Scientist: The target is a bacterial protein with a response regulatory domain, and the binder is a nanobody, numbered sequentially along its chain.

Target: MSDIPKVLIADDEQTCIDFVRASLSDMPCEVLEAFDGQQALDVARKHHPQLIILDIQMPERSGFDVFVELKKDEALASVPVIMMTALGERLGLQFDEKEMGEYMGTEPEAYIDKPVDGASLKETVARLLEQAQA

Starting design: QVQLVESGGRLVQTGGSLRLSCAASGDLDRFKELGWFRQAPGKEREFVAAILVIFRFRYYADSVAGRFTISRDNAKNTVALQMNSLKPEDTAIYYCAASRRYLRLDEYDYWGQGTQVTVSS

In silico complex, binder last:
């Protein structure tokens, strides 16, 4: 258990959680799940995952709210975070994460628009886990 | 207290460009999003664009994506909306707004008085 990395997926939709599990099924990692922002914080504090995947549109707390709380916790602040969003296809909204000029805060390691390609997700997860383990 | 004051609305020709500005005062660090909404006569107010205060994430209504750019000038506490390739359908009163929540488009609680943009053919 402590010998393989833990990946937390926080999403209020079981279908998305199932997709992430399937995409990572042949990787040596343990997938933890949470169904809302508070559960994500509770699981992260208890199990100390090596990577966190957050849906940004969760009930009560957005993935951005969860990210802020994670970065306040010294034990979790260095954990890489992937944000997942369905803004483009589900809500008639488009996003842009390119910032001109200097940004000093911590940012998520990636923003991924749904629907996500499972191979691309697996590749991103593998890269970030390897960097965190170095 | 937060106060939002828009400026820059005017008459422009189809295909033209216009930059709106929103001067924000007060405790902006408590806000999670700053954005622009618009309301055409006889229609409901609709979302245009938003920028997150502490993240580089920006998002836009499909109808303006690629033509409009939201930006923030931290030195002047201003939020701007650069509007390019304007169409008559962009005619509306444009409102600057702020929210204490992420991605809750129906929970923008602070509003400016609006600035009129008119796009003529």
């Amino acid at each position: 258990m402590s010998d393989i990395p833990k990946v937390l997926i926080a999403d209020d939709e079981q279908t998305c959680i199932d997709f992430v599990r399937a995409s990572l099924s042949d990787m040596p990692c343990e997938v933890l799940e949470a169904f809302d922002g508070q559960q994500a914080l509770d699981v992260a504090r208890k199990h100390h995952p090596q990577l966190i995947i957050l849906d940004i549109q969760m009930p009560e707390r957005s993935g951005f709210d969860v990210f802020v709380e994670l970065k306040k916790d010294e034990a979790l602040a260095s954990v890489p975070v992937i944000m997942m969003t369905a803004l483009g296809e589900r809500l008639g909204l488009q996003f842009d994460e390119k910032e001109m000029g200097e940004y000093m805060g911590t940012e998520p390691e990636a923003y991924i628009d749904k629907p996500v390609d499972g191979a691309s997700l697996k590749e991103t997860v593998a890269r970030l886990l390897e960097q965190a383990q170095a | 207290q937060v106060q939002l004051v828009e400026s820059g609305g005017r008459l422009v020709q189809t295909g033209g460009s216009l930059r709106l500005s929103c001067a924000a005062s007060g405790d902006l660090d408590r806000f999670k999003e700053l954005g622009w909404f618009r309301q055409a006569p006889g229609k409901e107010r609709e979302f245009v664009a938003a920028i997150l205060v502490i993240f580089r994430f920006r998002y836009y209504a499909d109808s303006v994506a690629g033509r409009f750019t939201i930006s923030r000038d931290n030195a002047k506490n201003t939020v701007a909306l650069q509007m390019n390739s304007l169409k008559p359908e962009d005619t509306a009163i444009y409102y600057c707004a702020a929210s204490r929540r992420y991605l809750r488009l129906d929970e923008y609680d602070y509003w400016g008085q609006g600035t009129q943009v008119t796009v003529s053919s």

Where does it sit?

Colleague: Its CDR2 and CDR3 loops cover a hydrophobic patch around the target's Ile56, Phe64 and Leu87, bordered by acidic residues. All structures and binding effects here are computed, not measured.

Scientist: The first step is L52I/F57Y/Y59N/L103I. The binder's Leu52, Phe57 and Leu103 meet the target's Phe64, and Tyr59 lies against its Leu87, Leu93 and Phe95. Is this an upgrade?

Colleague: No, it's a large predicted downgrade, with no reliable placement. Added polarity and altered branching may suit this patch poorly, but no single mutation can be blamed.

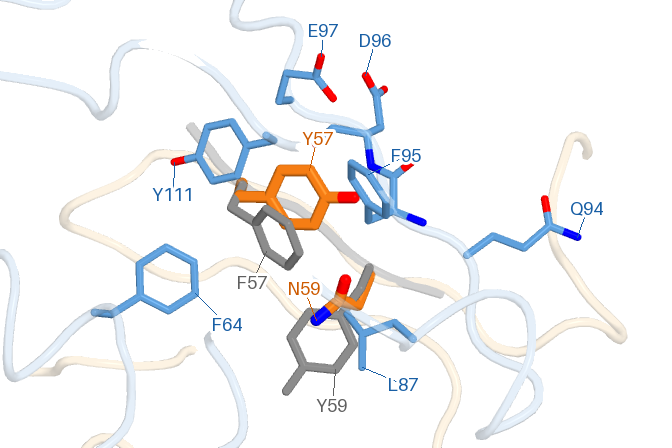
F57Y and Y59N overlaid on the earlier pose near Phe64, Leu87 and Phe95, with old side chains gray, new ones orange and target residues blue. In every panel, a dashed line is a polar contact in that particular model; the text counts only contacts that most of the models share.

Scientist: Leu105 only grazes the target's Leu93. True or false: L105W changes binding very little.

Colleague: False; predicted binding deteriorates sharply, and the pose is uncertain. Tryptophan may be too bulky here.

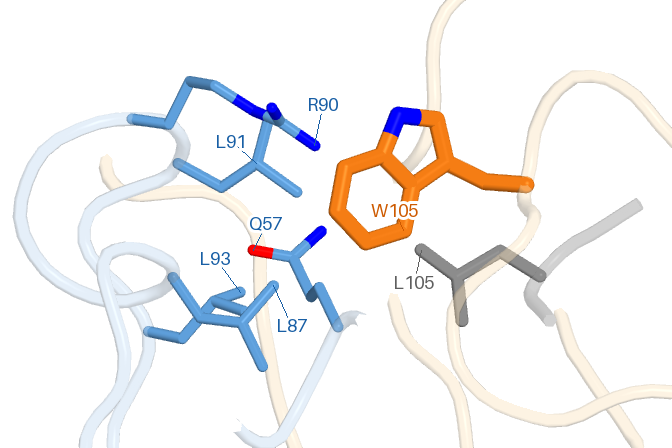
L105W near the target's Leu87, Leu91 and Leu93.

Scientist: Leu103 touches the target's Ile56 and Phe64. True or false: with L103M, the nanobody no longer binds as well.

Colleague: False; it's predicted to bind better, and becomes the best design so far. Methionine keeps both contacts and adds the target's Leu87, probably because its flexible, unbranched chain reaches farther.

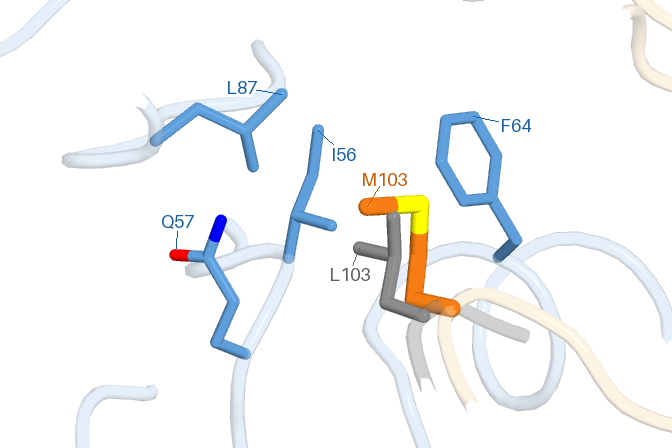
L103M near the target's Ile56, Phe64 and Leu87.

Scientist: On top of that comes D29S/I54L/R58K/L105P. Asp29 has no steady partner, and Ile54 and Leu105 only brush the target. Arg58 forms salt bridges with the target's Asp96 and Glu99. Is this bad news?

Colleague: No, the prediction is good news, and all four mutations carry forward. The pose shifts. Leu54 meets the target's Tyr103, while Lys58 keeps the Glu99 bridge, touches Phe95 and hydrogen-bonds to the Gly92 and Gln94 backbone. Ser29 and Pro105 make no lasting contact. The new fit may explain the gain, but credit can't be divided.

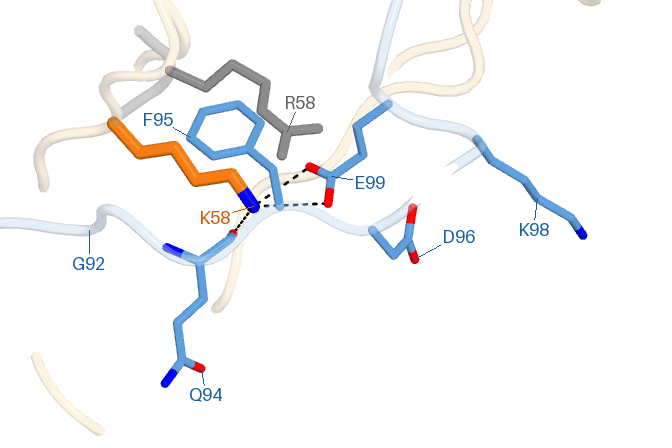
R58K near the target's Gly92, Gln94, Phe95 and Glu99.

Scientist: Now take I51Q/F57L/K58N/Y59L. Ile51 rests on the target's Phe95, and Phe57 on its Ile56, Phe64, Leu87, Leu91 and Tyr111. Lys58 bridges to its Glu99, and Tyr59 now makes little contact. Does this gain affinity?

Colleague: No, predicted affinity falls far below the best design so far, with no dependable pose. Losing the large ring and the positive charge could both contribute.

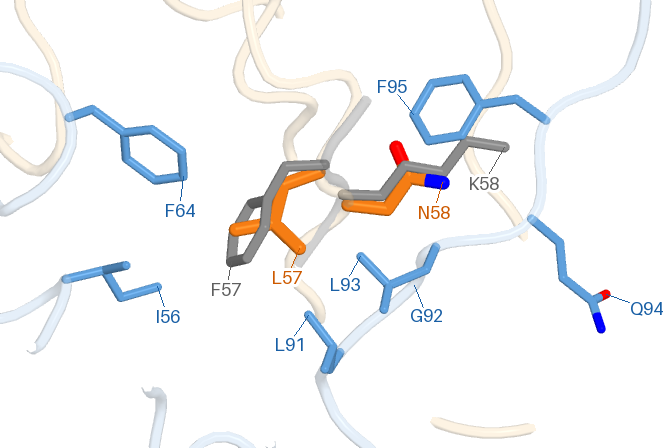
F57L and K58N overlaid on the earlier pose near the target's Phe64, Leu91 and Phe95.

Scientist: Consider L52P/R56Q/F57G/R104H. Leu52 and Phe57 share the target's Phe64, Arg56 pairs with its Glu107, and Arg104 hydrogen-bonds to its Glu60 backbone. Should I expect binding to stay intact or change?

Colleague: Expect a large change for the worse. The complex can't be modelled with confidence. Glycine removes a whole ring and glutamine can't form a salt bridge, both plausible costs.

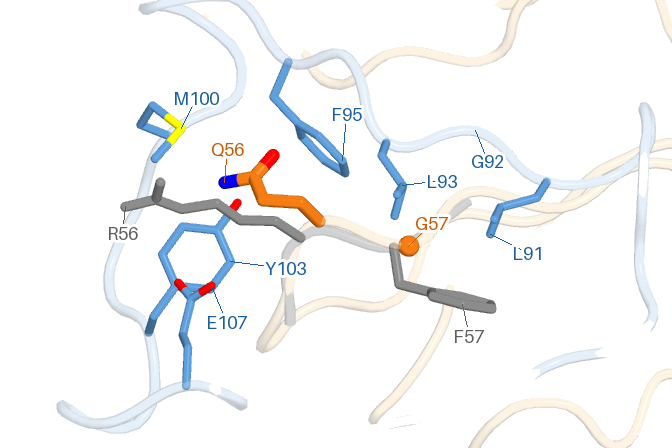
F57G and R56Q overlaid on the earlier pose near the target's Leu91, Phe95 and Glu107.

Scientist: In K58L/Y59R/Y102F/R104K, Lys58 and Arg104 start with those polar contacts, Tyr59 skims the target's Leu87 and Arg90, and Tyr102 lies against its Phe64 and Asp65. Is it an upgrade on the best design so far?

Colleague: No, it's a steep predicted downgrade, without a trustworthy pose. Leucine can't pair with the target's Glu99, and Arg59 might repel its Arg90, though neither is tested alone.

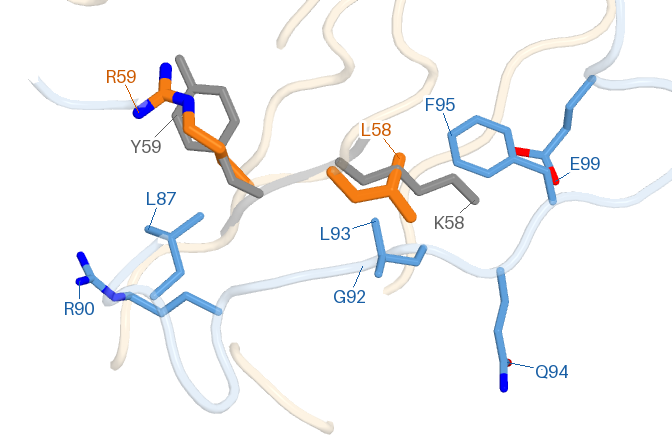
K58L and Y59R overlaid on the earlier pose near the target's Arg90, Phe95 and Glu99.

Scientist: F57Y/K58R/Y59W/R104N alters the ring in the hydrophobic patch, the lysine at the target's Glu99, the loosely engaged Tyr59 and the arginine at the target's Glu60. True or false: binding changes very little.

Colleague: False; computed binding deteriorates greatly, and placement is unreliable. Tyrosine's hydroxyl may be awkward among hydrophobic neighbours, but the other mutations cloud the cause.

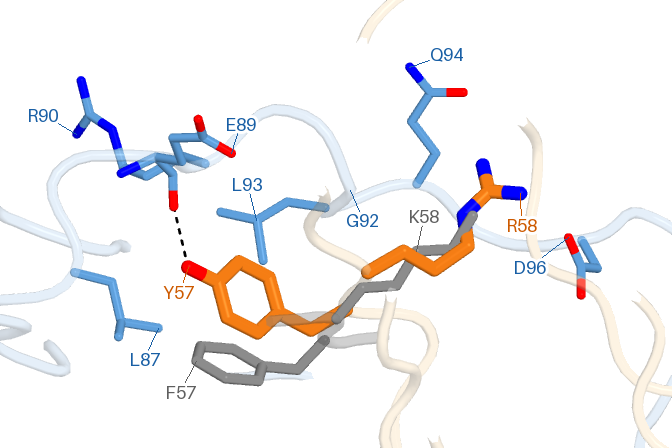
F57Y and K58R near the target's Leu87, Arg90 and Gln94.

Scientist: Lys58 contacts the target's Gly92, Gln94, Phe95 and Glu99. True or false: with K58W alone, the nanobody no longer binds as well.

Colleague: True, it's predicted to bind far less well. Tryptophan keeps the backbone bond to Gly92 and leans on Gln94, but the salt bridge goes. The binder's Ile51 also loses Phe95, and its Asn74 loses a backbone bond to the target's Lys98. A slender cation seems to fit better than a bulky ring.

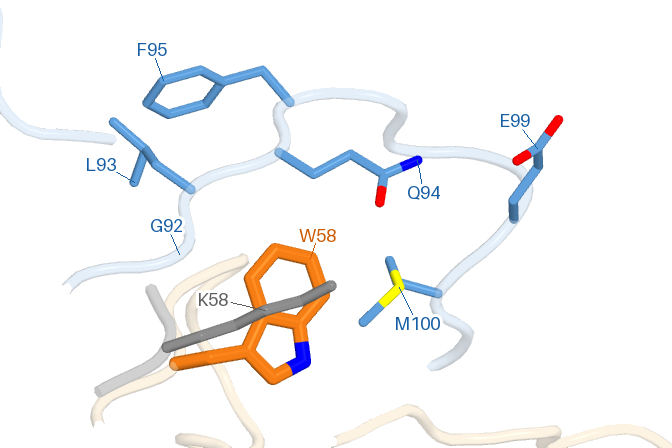
K58W near the target's Gly92, Gln94 and Glu99.

Scientist: Tyr59 hardly reaches the target's Leu87 and Arg90. Is Y59H bad news?

Colleague: Yes, very bad news in the prediction, which finds no convincing pose. Such light contacts don't explain it. Tyrosine may help support the binder's own loop.

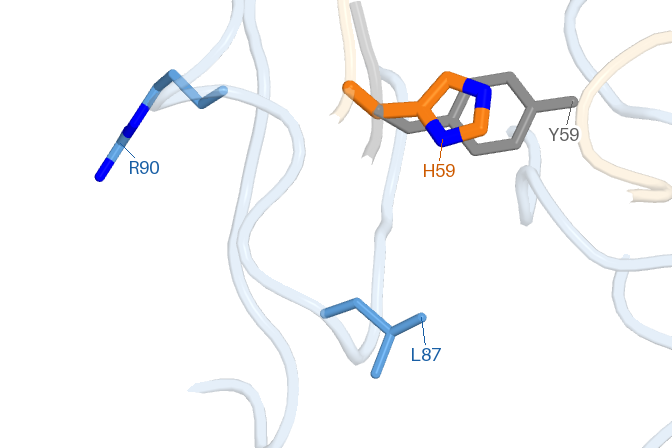
Y59H near the target's Leu87 and Arg90.

Scientist: Next is I51V/F55Y/R56V/Y102K. Ile51 and Arg56 share the target's Phe95. Phe55 sits among its Phe64, Phe67, Val68 and Pro108, and Tyr102 meets its Phe64 and Asp65. Is there a gain in affinity?

Colleague: No, predicted affinity drops heavily and the arrangement is uncertain. Lysine might pair with Asp65, but it gives up a ring against Phe64, while Val56 gives up a charge. Either could matter.

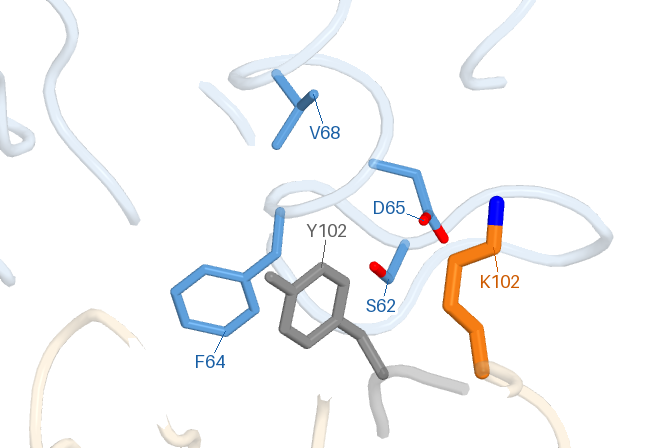
Y102K overlaid on the earlier pose near the target's Phe64 and Asp65.

Scientist: Phe57 nestles among the target's Ile56, Phe64, Leu87, Leu91 and Tyr111. Should F57W leave binding intact or change it?

Colleague: It's predicted to change it, much for the worse, leaving no credible pose. Tryptophan is aromatic too, so this pocket probably selects for phenylalanine's size and shape.

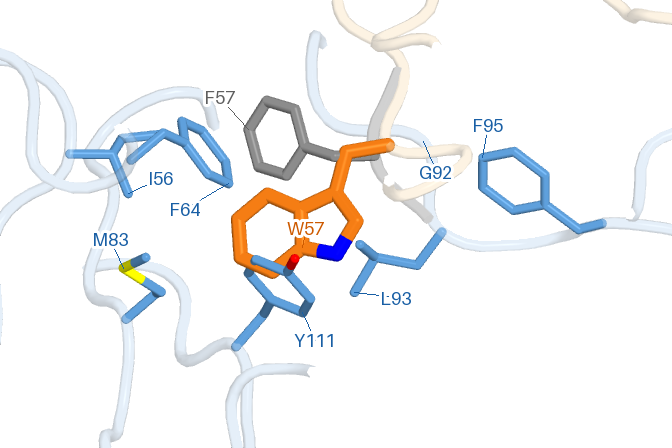
F57W overlaid on the earlier pose near the target's Ile56, Phe64 and Tyr111.

Scientist: Arg56 lies along the target's Phe95 and Met100 and bridges to its Glu107. Is R56G an upgrade?

Colleague: No, it's a major predicted downgrade, with the placement in doubt. Arginine offers both a nonpolar stem and a charged tip. Glycine supplies neither and may loosen the loop.

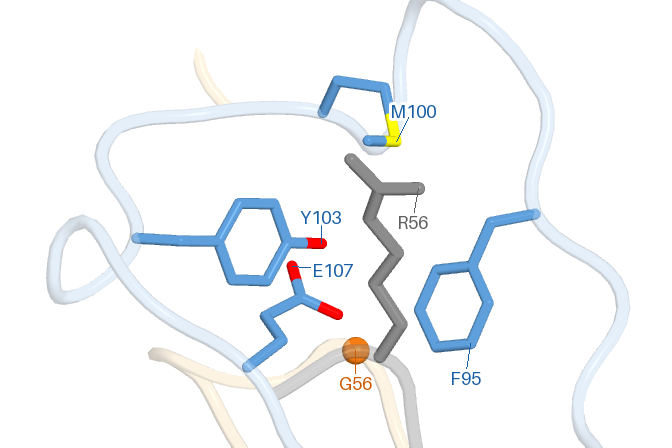
R56G overlaid on the earlier pose near the target's Phe95, Met100 and Glu107.

Scientist: Leu52 touches only the target's Phe64. True or false: L52F changes binding very little.

Colleague: False; modelled binding deteriorates badly. The new ring still meets Phe64, but the binder's Met103 loses that contact, its Phe55 loses the target's Pro108, and its Asn74 loses the bond to Lys98. Extra bulk seems to displace neighbours.

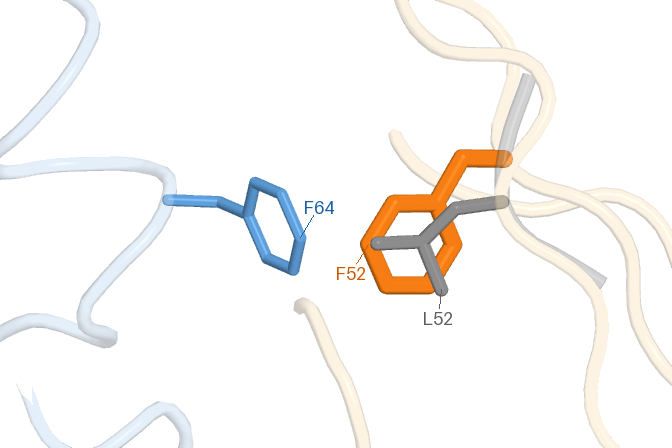
L52F beside the target's Phe64.

Scientist: Take L54Y/F55S/R56K/Y59R. Leu54 touches the target's Tyr103, Phe55 its Phe64 patch and Arg56 its Glu107, while Tyr59 skims its Arg90. True or false: the nanobody no longer binds as well.

Colleague: True, it's expected to bind much less well, and no pose is secure. Lysine keeps the charge, but small, polar serine likely leaves a hydrophobic gap. The effects can't be separated.

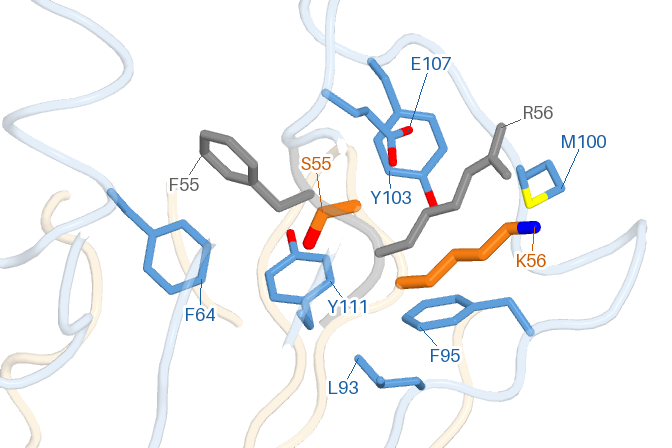
F55S and R56K overlaid on the earlier pose near the target's Phe64, Phe95 and Glu107.

Scientist: What about L54I/K58R/R100L/M103L? Leu54 meets the target's Tyr103, Lys58 its Glu99, and Met103 its Ile56, Ser62 and Phe64. Arg100 has no steady partner. Is this bad news?

Colleague: Yes, predicted binding is far worse, with no reliable placement. Three mutations restore starting residues, which may undo earlier gains, though R100L could contribute too.

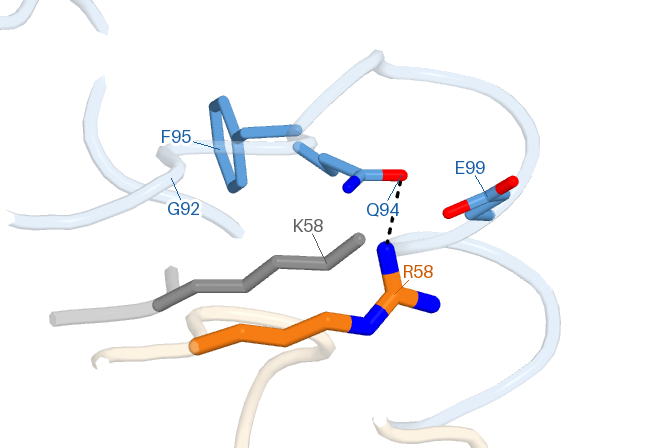
K58R near the target's Gly92, Phe95 and Glu99.

Scientist: Which design is best overall?

Colleague: The one carrying D29S/I54L/R58K/L103M/L105P. It's predicted to bind far better than the start, with moderate confidence in its interface.

Final design: QVQLVESGGRLVQTGGSLRLSCAASGDLSRFKELGWFRQAPGKEREFVAAILVLFRFKYYADSVAGRFTISRDNAKNTVALQMNSLKPEDTAIYYCAASRRYMRPDEYDYWGQGTQVTVSS

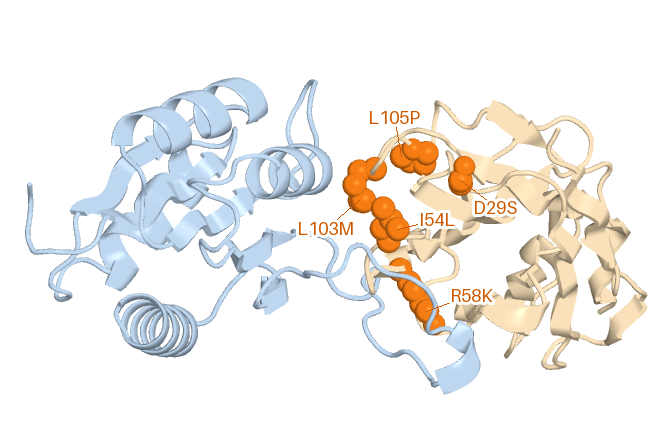
The final complex, with the target pale blue, the binder pale orange and side chains that differ from the start as orange spheres.

Scientist: So what does this target want?

Colleague: The predictions favor closely fitted hydrophobic side chains around its Phe64: the binder's Leu52, Phe55, Phe57, Tyr102 and flexible Met103. Alongside them, Ile51 and Leu54 cover the target's Phe95 and Tyr103. At the acidic rim, the binder's Lys32, Arg56 and Lys58 pair with Asp65, Glu107 and Glu99, respectively. Single mutations support the choices at binder positions 52, 56, 57, 58, 59 and 103; the rest lean on modelled contacts or combined changes.

The predictions argue against larger rings at binder positions 52 and 57, tryptophan at 58 or 105, and stripping the side chain from 56. They also favor keeping Tyr59, however little of the target it touches.